Engineer: How does a binder grip a surface of charged helices, polar loops and exposed strand backbone, all of which water already solvates well? That is the problem on this bacterial YCII-related domain-containing protein.

Target: MEYYILKYKPISTYLEERGKYRNEHLKLAEIAAEDGSLVLGGAMEDPADEALLVFRAESKEAVKSFAENDPYVQNGLIEKWEVRKWNVVIGSCFDG

Starting nanobody: EVQLVESGGGLVKPGGSLRLSCAASGFTFTPSYMFWFRQAPGKEREFVSAISSDGTTQYADSVKGRFTISRDNAKNSLYLQMNSLRAEDTAVYYCVTQETRGYTGERYWGQGTLVTVSS

A model of the two together, with the target as the first chain:
């Protein structure tokens, strides 16, 4: 198990347009949270121009698959996404 | 290089139909996500429709029931059948792919084709 960051760059009208896809997006995210792979997810504030999803997953491919199956990506709300491995060395949730 | 070339735009009266085509090259077409976007004068580009590699389709509410997206993987082509056209459908229509290279998804845009719906 390794840590990964999935970063989303949403379109400028994301908050106005996400409503009809939000339930299916949250169901996808909730499944990943329940199996322990999605640790934290959220959008930036003022403006909501970036979202970060922190994964603890068996592979980078699992995180890529989340992005590819996300109704936000599939419906054009995400201008760019990127998965990067994150070398976690310290944190209050990290018990060495 | 990714190339997307749209065609089929033109002038049509309200209630009419047009079929847009997009010829794609420079990437692996079959596994790609394909999109139609449009941009009306003075407005931001907006999502119209998407089709995944397995043929699953999605539509903006404003076009559901009137527009149909399709793809022909043998011809590397994307289509948009537009029926029951309205004045508010007037826009430049863009063929778009979100190409996955490694672990990044980025958009590549065609040059666009103008659709004018005028009473």
């Amino acid at each position: 198990m390794e840590y990964y960051i999935l970063k989303y760059k949403p379109i400028s009208t994301y908050l106005e347009e996400r409503g009809k896809y939000r339930n299916e997006h949250l169901k996808l995210a909730e499944i990943a949270a329940e199996d322990g792979s999605l640790v934290l997810g959220g959008a930036m504030e003022d403006p909501a121009d970036e979202a970060l999803l922190v994964f603890r997953a068996e592979s980078k491919e699992a995180v890529k698959s989340f992005a590819e199956n996300d109704p936000y990506v599939q419906n054009g709300l995400i201008e760019k996404w990127e998965v990067r491995k994150w070398n976690v060395v310290i944190g209050s949730c990290f018990d060495g | 290089e990714v190339q997307l070339v749209e065609s089929g735009g033109g002038l049509v009266k309200p209630g009419g139909s047009l079929r847009l085509s997009c010829a794609a090259s420079g990437f692996t077409f079959t596994p790609s996500y394909m999109f139609w976007f449009r941009q009306a004068p003075g407005k931001e580009r907006e999502f119209v429709s998407a089709i995944s590699s397995d043929g699953t389709t999605q539509y903006a509410d404003s076009v559901k029931g009137r527009f149909t997206i399709s793809r022909d993987n043998a011809k590397n082509s994307l289509y948009l059948q537009m029926n029951s056209l309205r004045a508010e459908d007037t826009a430049v229509y863009y063929c778009v792919t979100q190409e996955t290279r490694g672990y990044t998804g980025e958009r590549y845009w065609g040059q666009g084709t103008l659709v004018t719906v005028s009473s």

Analyst: It has to replace that water with well-placed hydrogen bonds and packing. Every structure and binding verdict here comes from prediction, not measurement. Numbering is sequential along each chain, and each trial mutates the template, the best nanobody so far.

Engineer: What does Gln98→Arg in CDR3 do?

Analyst: It is expected to reduce affinity. Gln98 only grazes target Val73, Ile78, Glu79 and Trp81. Arginine may be too long there, but no reliable pose emerges to confirm that.

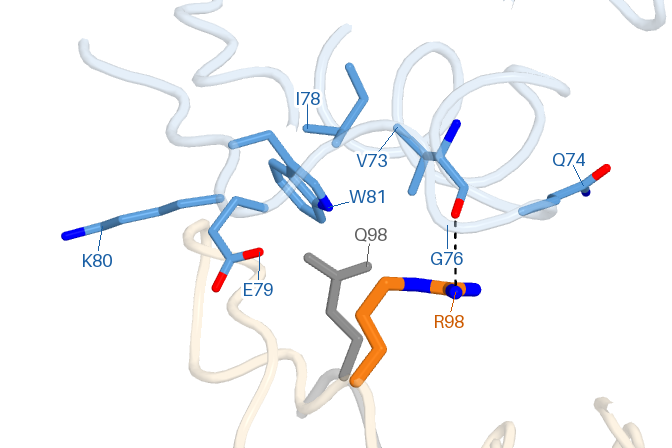
Gln98→Arg, old side chain gray and new orange, with target Val73, Ile78 and Trp81 in blue. These views use one predicted model apiece and draw its polar contacts as dashes; some don't hold up in repeat predictions, and the text doesn't count them.

Engineer: And Gln58→Asn/Gly105→Ser, in CDR2 and CDR3?

Analyst: The pair is expected to enhance affinity and becomes the template. Gln58 hardly reaches target Asn75, whereas the shorter Asn58 hydrogen-bonds to it and rests against target Tyr21. Ser105 keeps glycine's backbone pairing with target Trp81, adding packing and a side-chain hydrogen bond to that backbone. Either mutation could supply the gain.

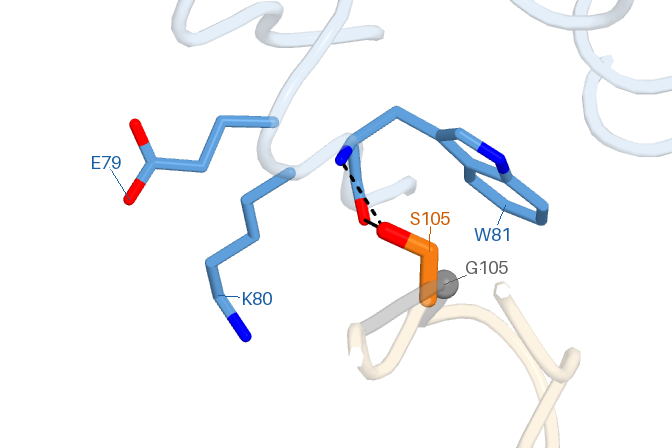
Gly105→Ser with target Glu79, Lys80 and Trp81.

Engineer: What about Phe35→His/Ser105→Asn?

Analyst: Reduced affinity is expected. In CDR1, Phe35 covers target Gln74, Asn75 and Gly76, while histidine only brushes Gly76. Asn105 keeps the backbone pairing but lacks serine's extra hydrogen bond.

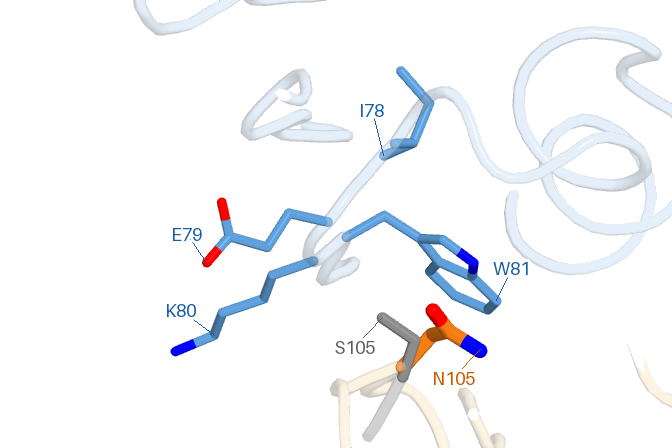
Ser105→Asn with target Ile78 through Trp81.

Engineer: Asn58→Gln/Tyr59→Asp, both in CDR2?

Analyst: They are expected to reduce affinity. Gln58 gives up target Tyr21 and Asn75, and Asp59 loses the bond that tyrosine's backbone makes to target Lys20, forming no steady salt bridge in return.

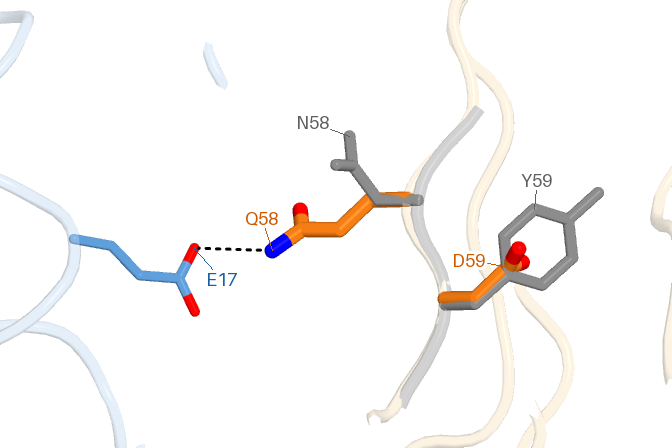
Asn58→Gln/Tyr59→Asp near target Glu17, with the old binder overlaid on the new pose.

Engineer: How does Asn58→Leu fare?

Analyst: Affinity is expected to fall. Leucine is similar in size but cannot form the amide's hydrogen bond, and it only skims target Tyr21 and Asn75. This spot seems to suit a short polar group.

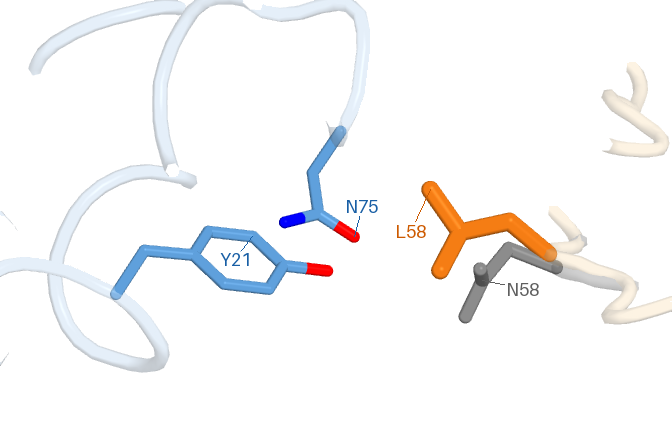
Asn58→Leu near target Tyr21 and Asn75, with the old binder overlaid on the new pose.

Engineer: And Thr100→Phe/Ser105→Phe in CDR3?

Analyst: A large reduction in affinity is expected. Both template residues lie against target Trp81, and Thr100 hydrogen-bonds to target Glu68. The rings remove both hydroxyls and may crowd the strand, though the pose is too uncertain to tell.

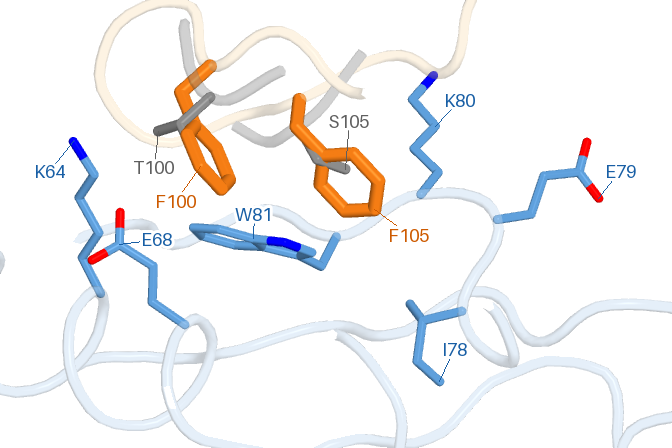
Thr100→Phe/Ser105→Phe with target Lys64, Glu68 and Trp81.

Engineer: What follows from Gln98→Arg/Tyr103→Trp?

Analyst: It is expected to reduce affinity sharply. In this template, Gln98 bonds to the backbone of target Ile78, while Tyr103 lies along target Lys60, Glu61 and Lys64 and pairs with Val83's backbone. The mutant has no dependable pose, although Arg98 is already unfavorable alone.

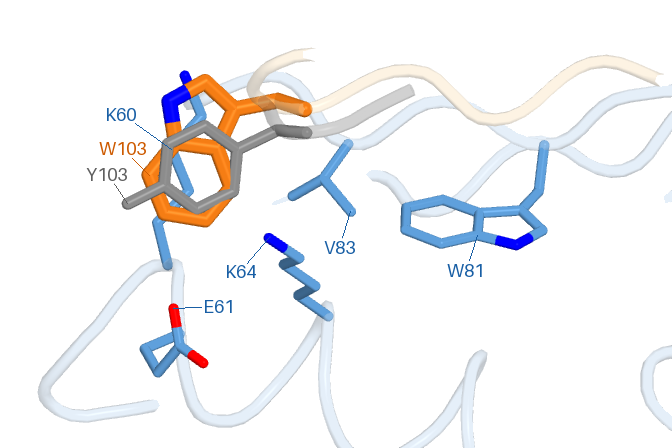
Tyr103→Trp with target Lys60, Glu61, Lys64 and Val83.

Engineer: Phe35→Thr?

Analyst: That is expected to reduce affinity. Threonine makes no lasting target contact, which suggests that the phenyl ring's reach and flat face matter for covering target Gln74 through Gly76.

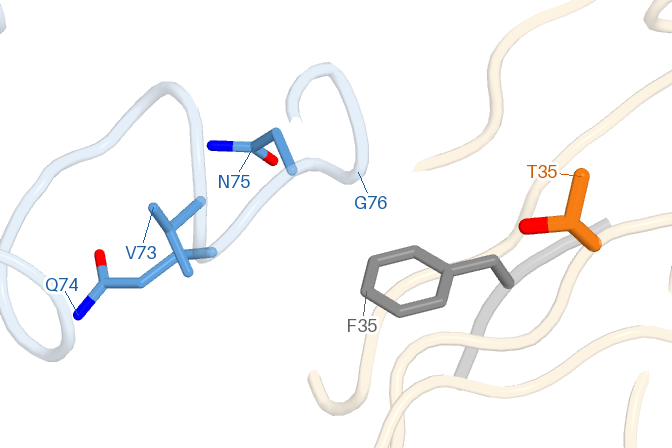
Phe35→Thr with target Val73 through Gly76.

Engineer: What of Thr100→Arg/Arg107→Ile in CDR3?

Analyst: Expected affinity drops steeply. Arg107 hydrogen-bonds to the backbone of target Gly76 and Ile78, which isoleucine's side chain cannot do. Arg100 might in principle replace threonine's bond to target Glu68, but no trustworthy pose shows either new residue's contacts.

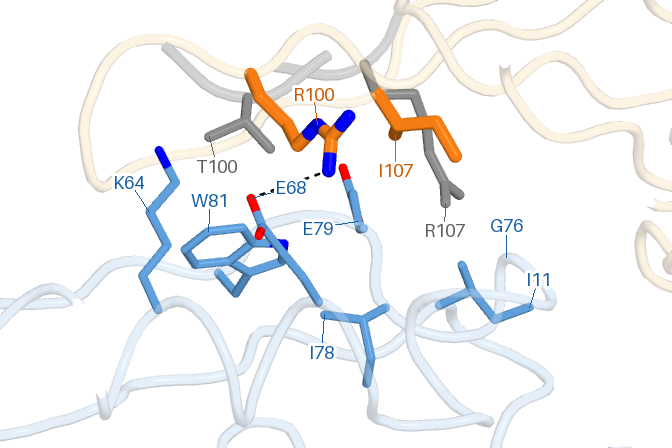
Thr100→Arg/Arg107→Ile with target Glu68, Gly76, Ile78 and Trp81.

Engineer: And Ala50→Val/Arg107→Ala?

Analyst: This is expected to reduce affinity greatly. In CDR2, Val50 sits against target Asn75 as alanine does. Ala107 loses arginine's bonds to the target backbone and scarcely meets Glu79, making it the likelier cause, though it is not tested alone.

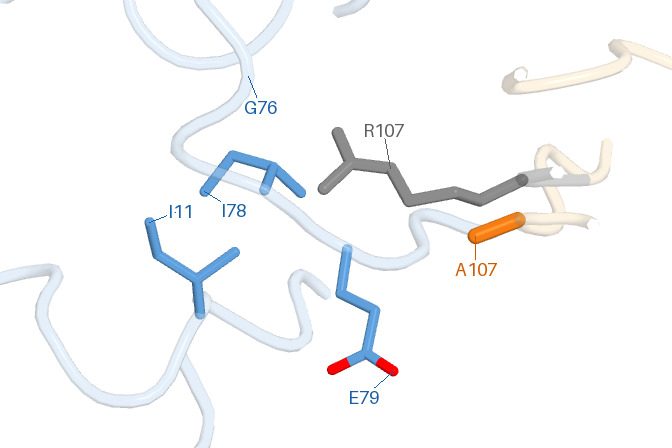
Arg107→Ala with target Gly76, Ile78 and Glu79.

Engineer: How about Tyr33→Ser/Gln98→Arg?

Analyst: Much lower affinity is expected. Tyr33, in CDR1, packs against and hydrogen-bonds to target Gln74, and Gln98 holds the target's Ile78 backbone. The mutant cannot be placed reliably, so contacts cannot apportion the loss.

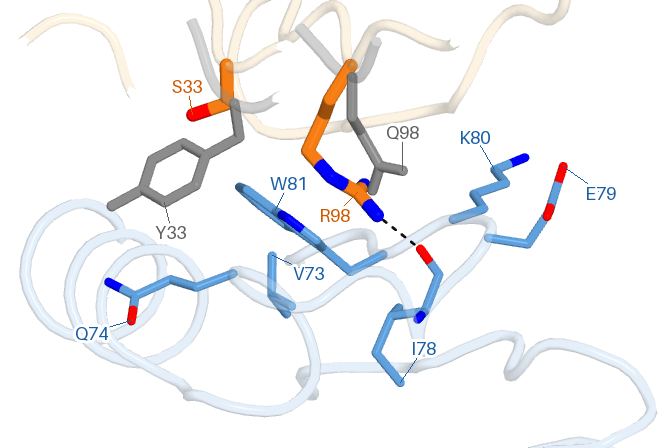
Tyr33→Ser/Gln98→Arg with target Gln74, Ile78 and Trp81.

Engineer: Tyr33→Lys/Ser105→Lys?

Analyst: They are expected to reduce affinity strongly. Long cations replace the residues touching target Gln74 and Trp81. Crowding or repulsion from target Lys80 is conceivable, but there is no credible pose to check.

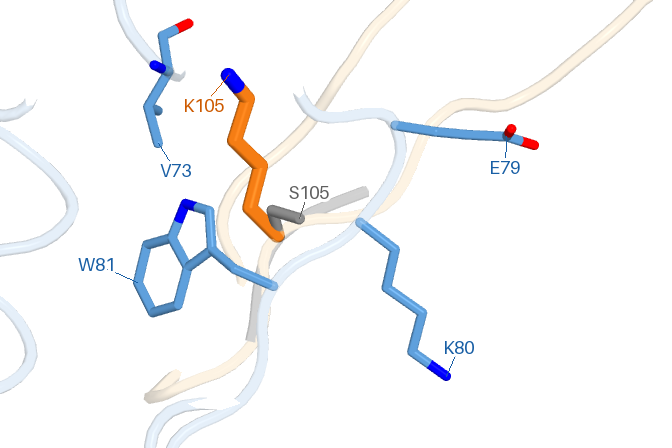
Ser105→Lys with target Glu79, Lys80 and Trp81.

Engineer: What happens with Tyr33→Thr/Asn58→Tyr?

Analyst: Affinity is expected to fall a long way. Thr33 nearly loses touch with target Gln74. Tyr58 still meets target Asn75, but without asparagine's hydrogen bond or its packing on Tyr21. A salt bridge gained between binder Glu106 and target Lys80 apparently cannot compensate.

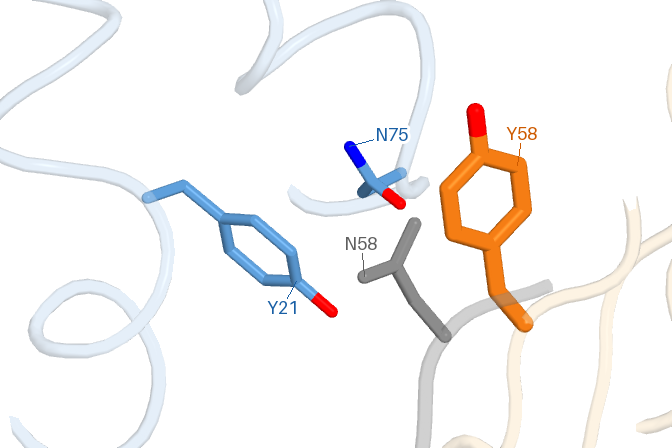
Asn58→Tyr with target Tyr21 and Asn75.

Engineer: And Tyr103→Trp/Arg107→Ser?

Analyst: The expected reduction in affinity is large. Trp103 preserves tyrosine's helix packing and backbone pairing. Ser107 bonds to the backbone of target Glu79 but gives up Gly76 and Ile78, again pointing to the loss of arginine without isolating it.

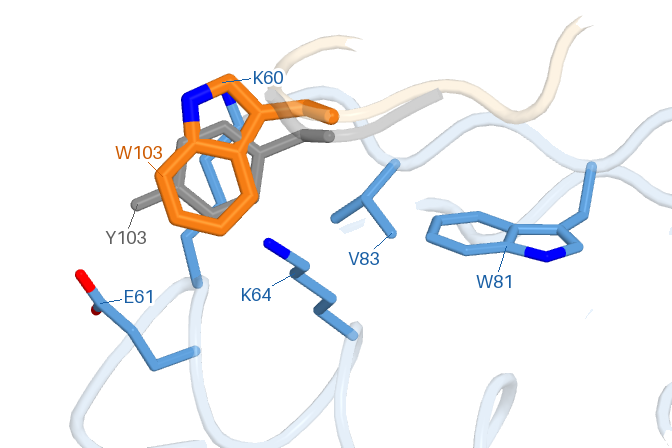
Tyr103→Trp with target Lys60, Glu61, Lys64 and Val83.

Engineer: What about Thr30→Ser/Glu99→Gln, in CDR1 and CDR3?

Analyst: They are expected to enhance affinity, and both join the template. Neither position steadily touches the target before or after, so contacts do not explain this. Removing a negative charge near a glutamate-rich site is one possibility.

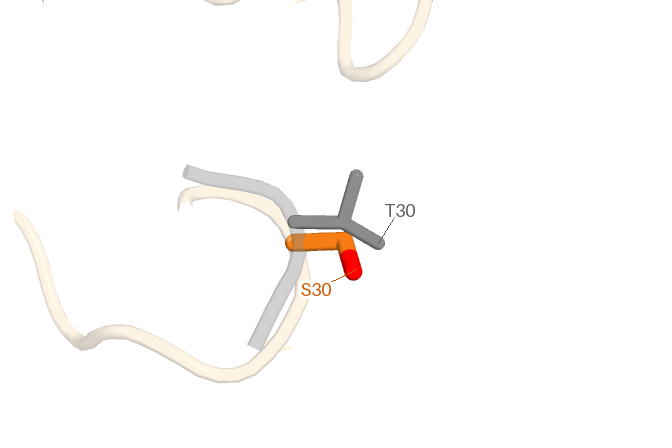
Thr30→Ser, with no target residue close enough to draw.

Engineer: How does Tyr33→Asn do?

Analyst: Enhanced affinity is expected, so it is carried forward. Asn33 still packs against target Gln74 but loses tyrosine's hydrogen bond, and binder Gly102 loses its backbone bond to target Lys64. The contacts leave the gain unexplained, but the ring is evidently dispensable.

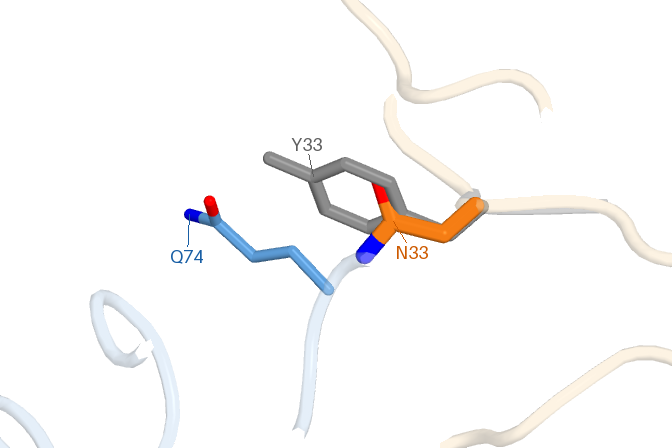
Tyr33→Asn with target Gln74.

Engineer: And Thr100→Lys/Tyr103→Phe?

Analyst: That pair is expected to reduce affinity. Lys100 trades threonine's hydrogen bond to target Glu68 for a salt bridge, while Phe103 keeps the packing but loses tyrosine's bond to target Glu61. The missing hydroxyl could be responsible, as could a positive charge beside target Lys64.

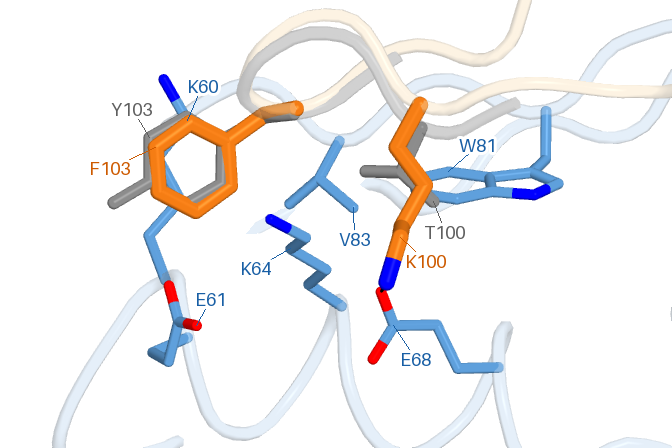
Thr100→Lys/Tyr103→Phe with target Glu61, Lys64, Glu68 and Trp81.

Engineer: Which design comes out best overall?

Analyst: The one carrying Thr30→Ser/Tyr33→Asn/Gln58→Asn/Glu99→Gln/Gly105→Ser. Its interface is confidently modelled, and its expected affinity is far above that of the starting nanobody.

Final sequence: EVQLVESGGGLVKPGGSLRLSCAASGFTFSPSNMFWFRQAPGKEREFVSAISSDGTTNYADSVKGRFTISRDNAKNSLYLQMNSLRAEDTAVYYCVTQQTRGYTSERYWGQGTLVTVSS

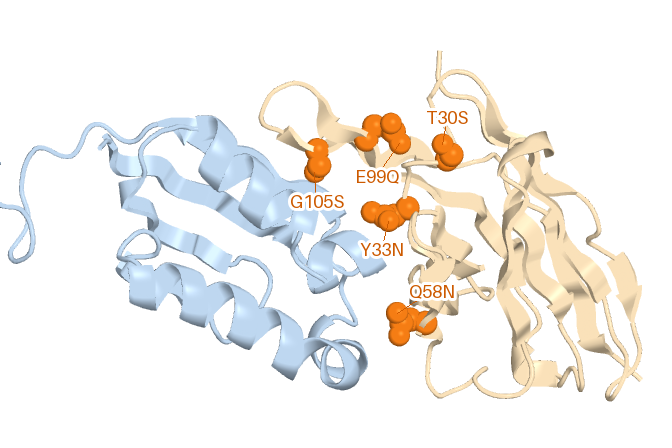
The final complex, target pale blue and binder pale orange, with side chains that differ from the start as orange spheres.

Engineer: So what does this target want from a binder?

Analyst: The predictions favor a CDR3 that satisfies exposed target backbone. Arg107 donates hydrogen bonds to target Gly76 and Ile78, Gln98 also bonds to Ile78, and Tyr103 and Ser105 pair with target Val83 and Trp81. Small hydroxyl side chains suit binder positions 100 and 105, beside Trp81, while tyrosine at 103 offers both a ring for the target helix and a hydroxyl for Glu61.

Around target Gln74 through Gly76, they favor a phenyl ring at binder position 35 and short amides at 33 and 58. Ser30 and Gln99 are favored as a pair, for no visible reason.

They disfavor arginine at 98, threonine at 35 and leucine at 58. Every design that replaces Arg107 or enlarges Thr100 or Ser105 also loses predicted affinity, though always alongside another mutation. An added salt bridge does not rescue the designs that give up fitted hydrogen bonds.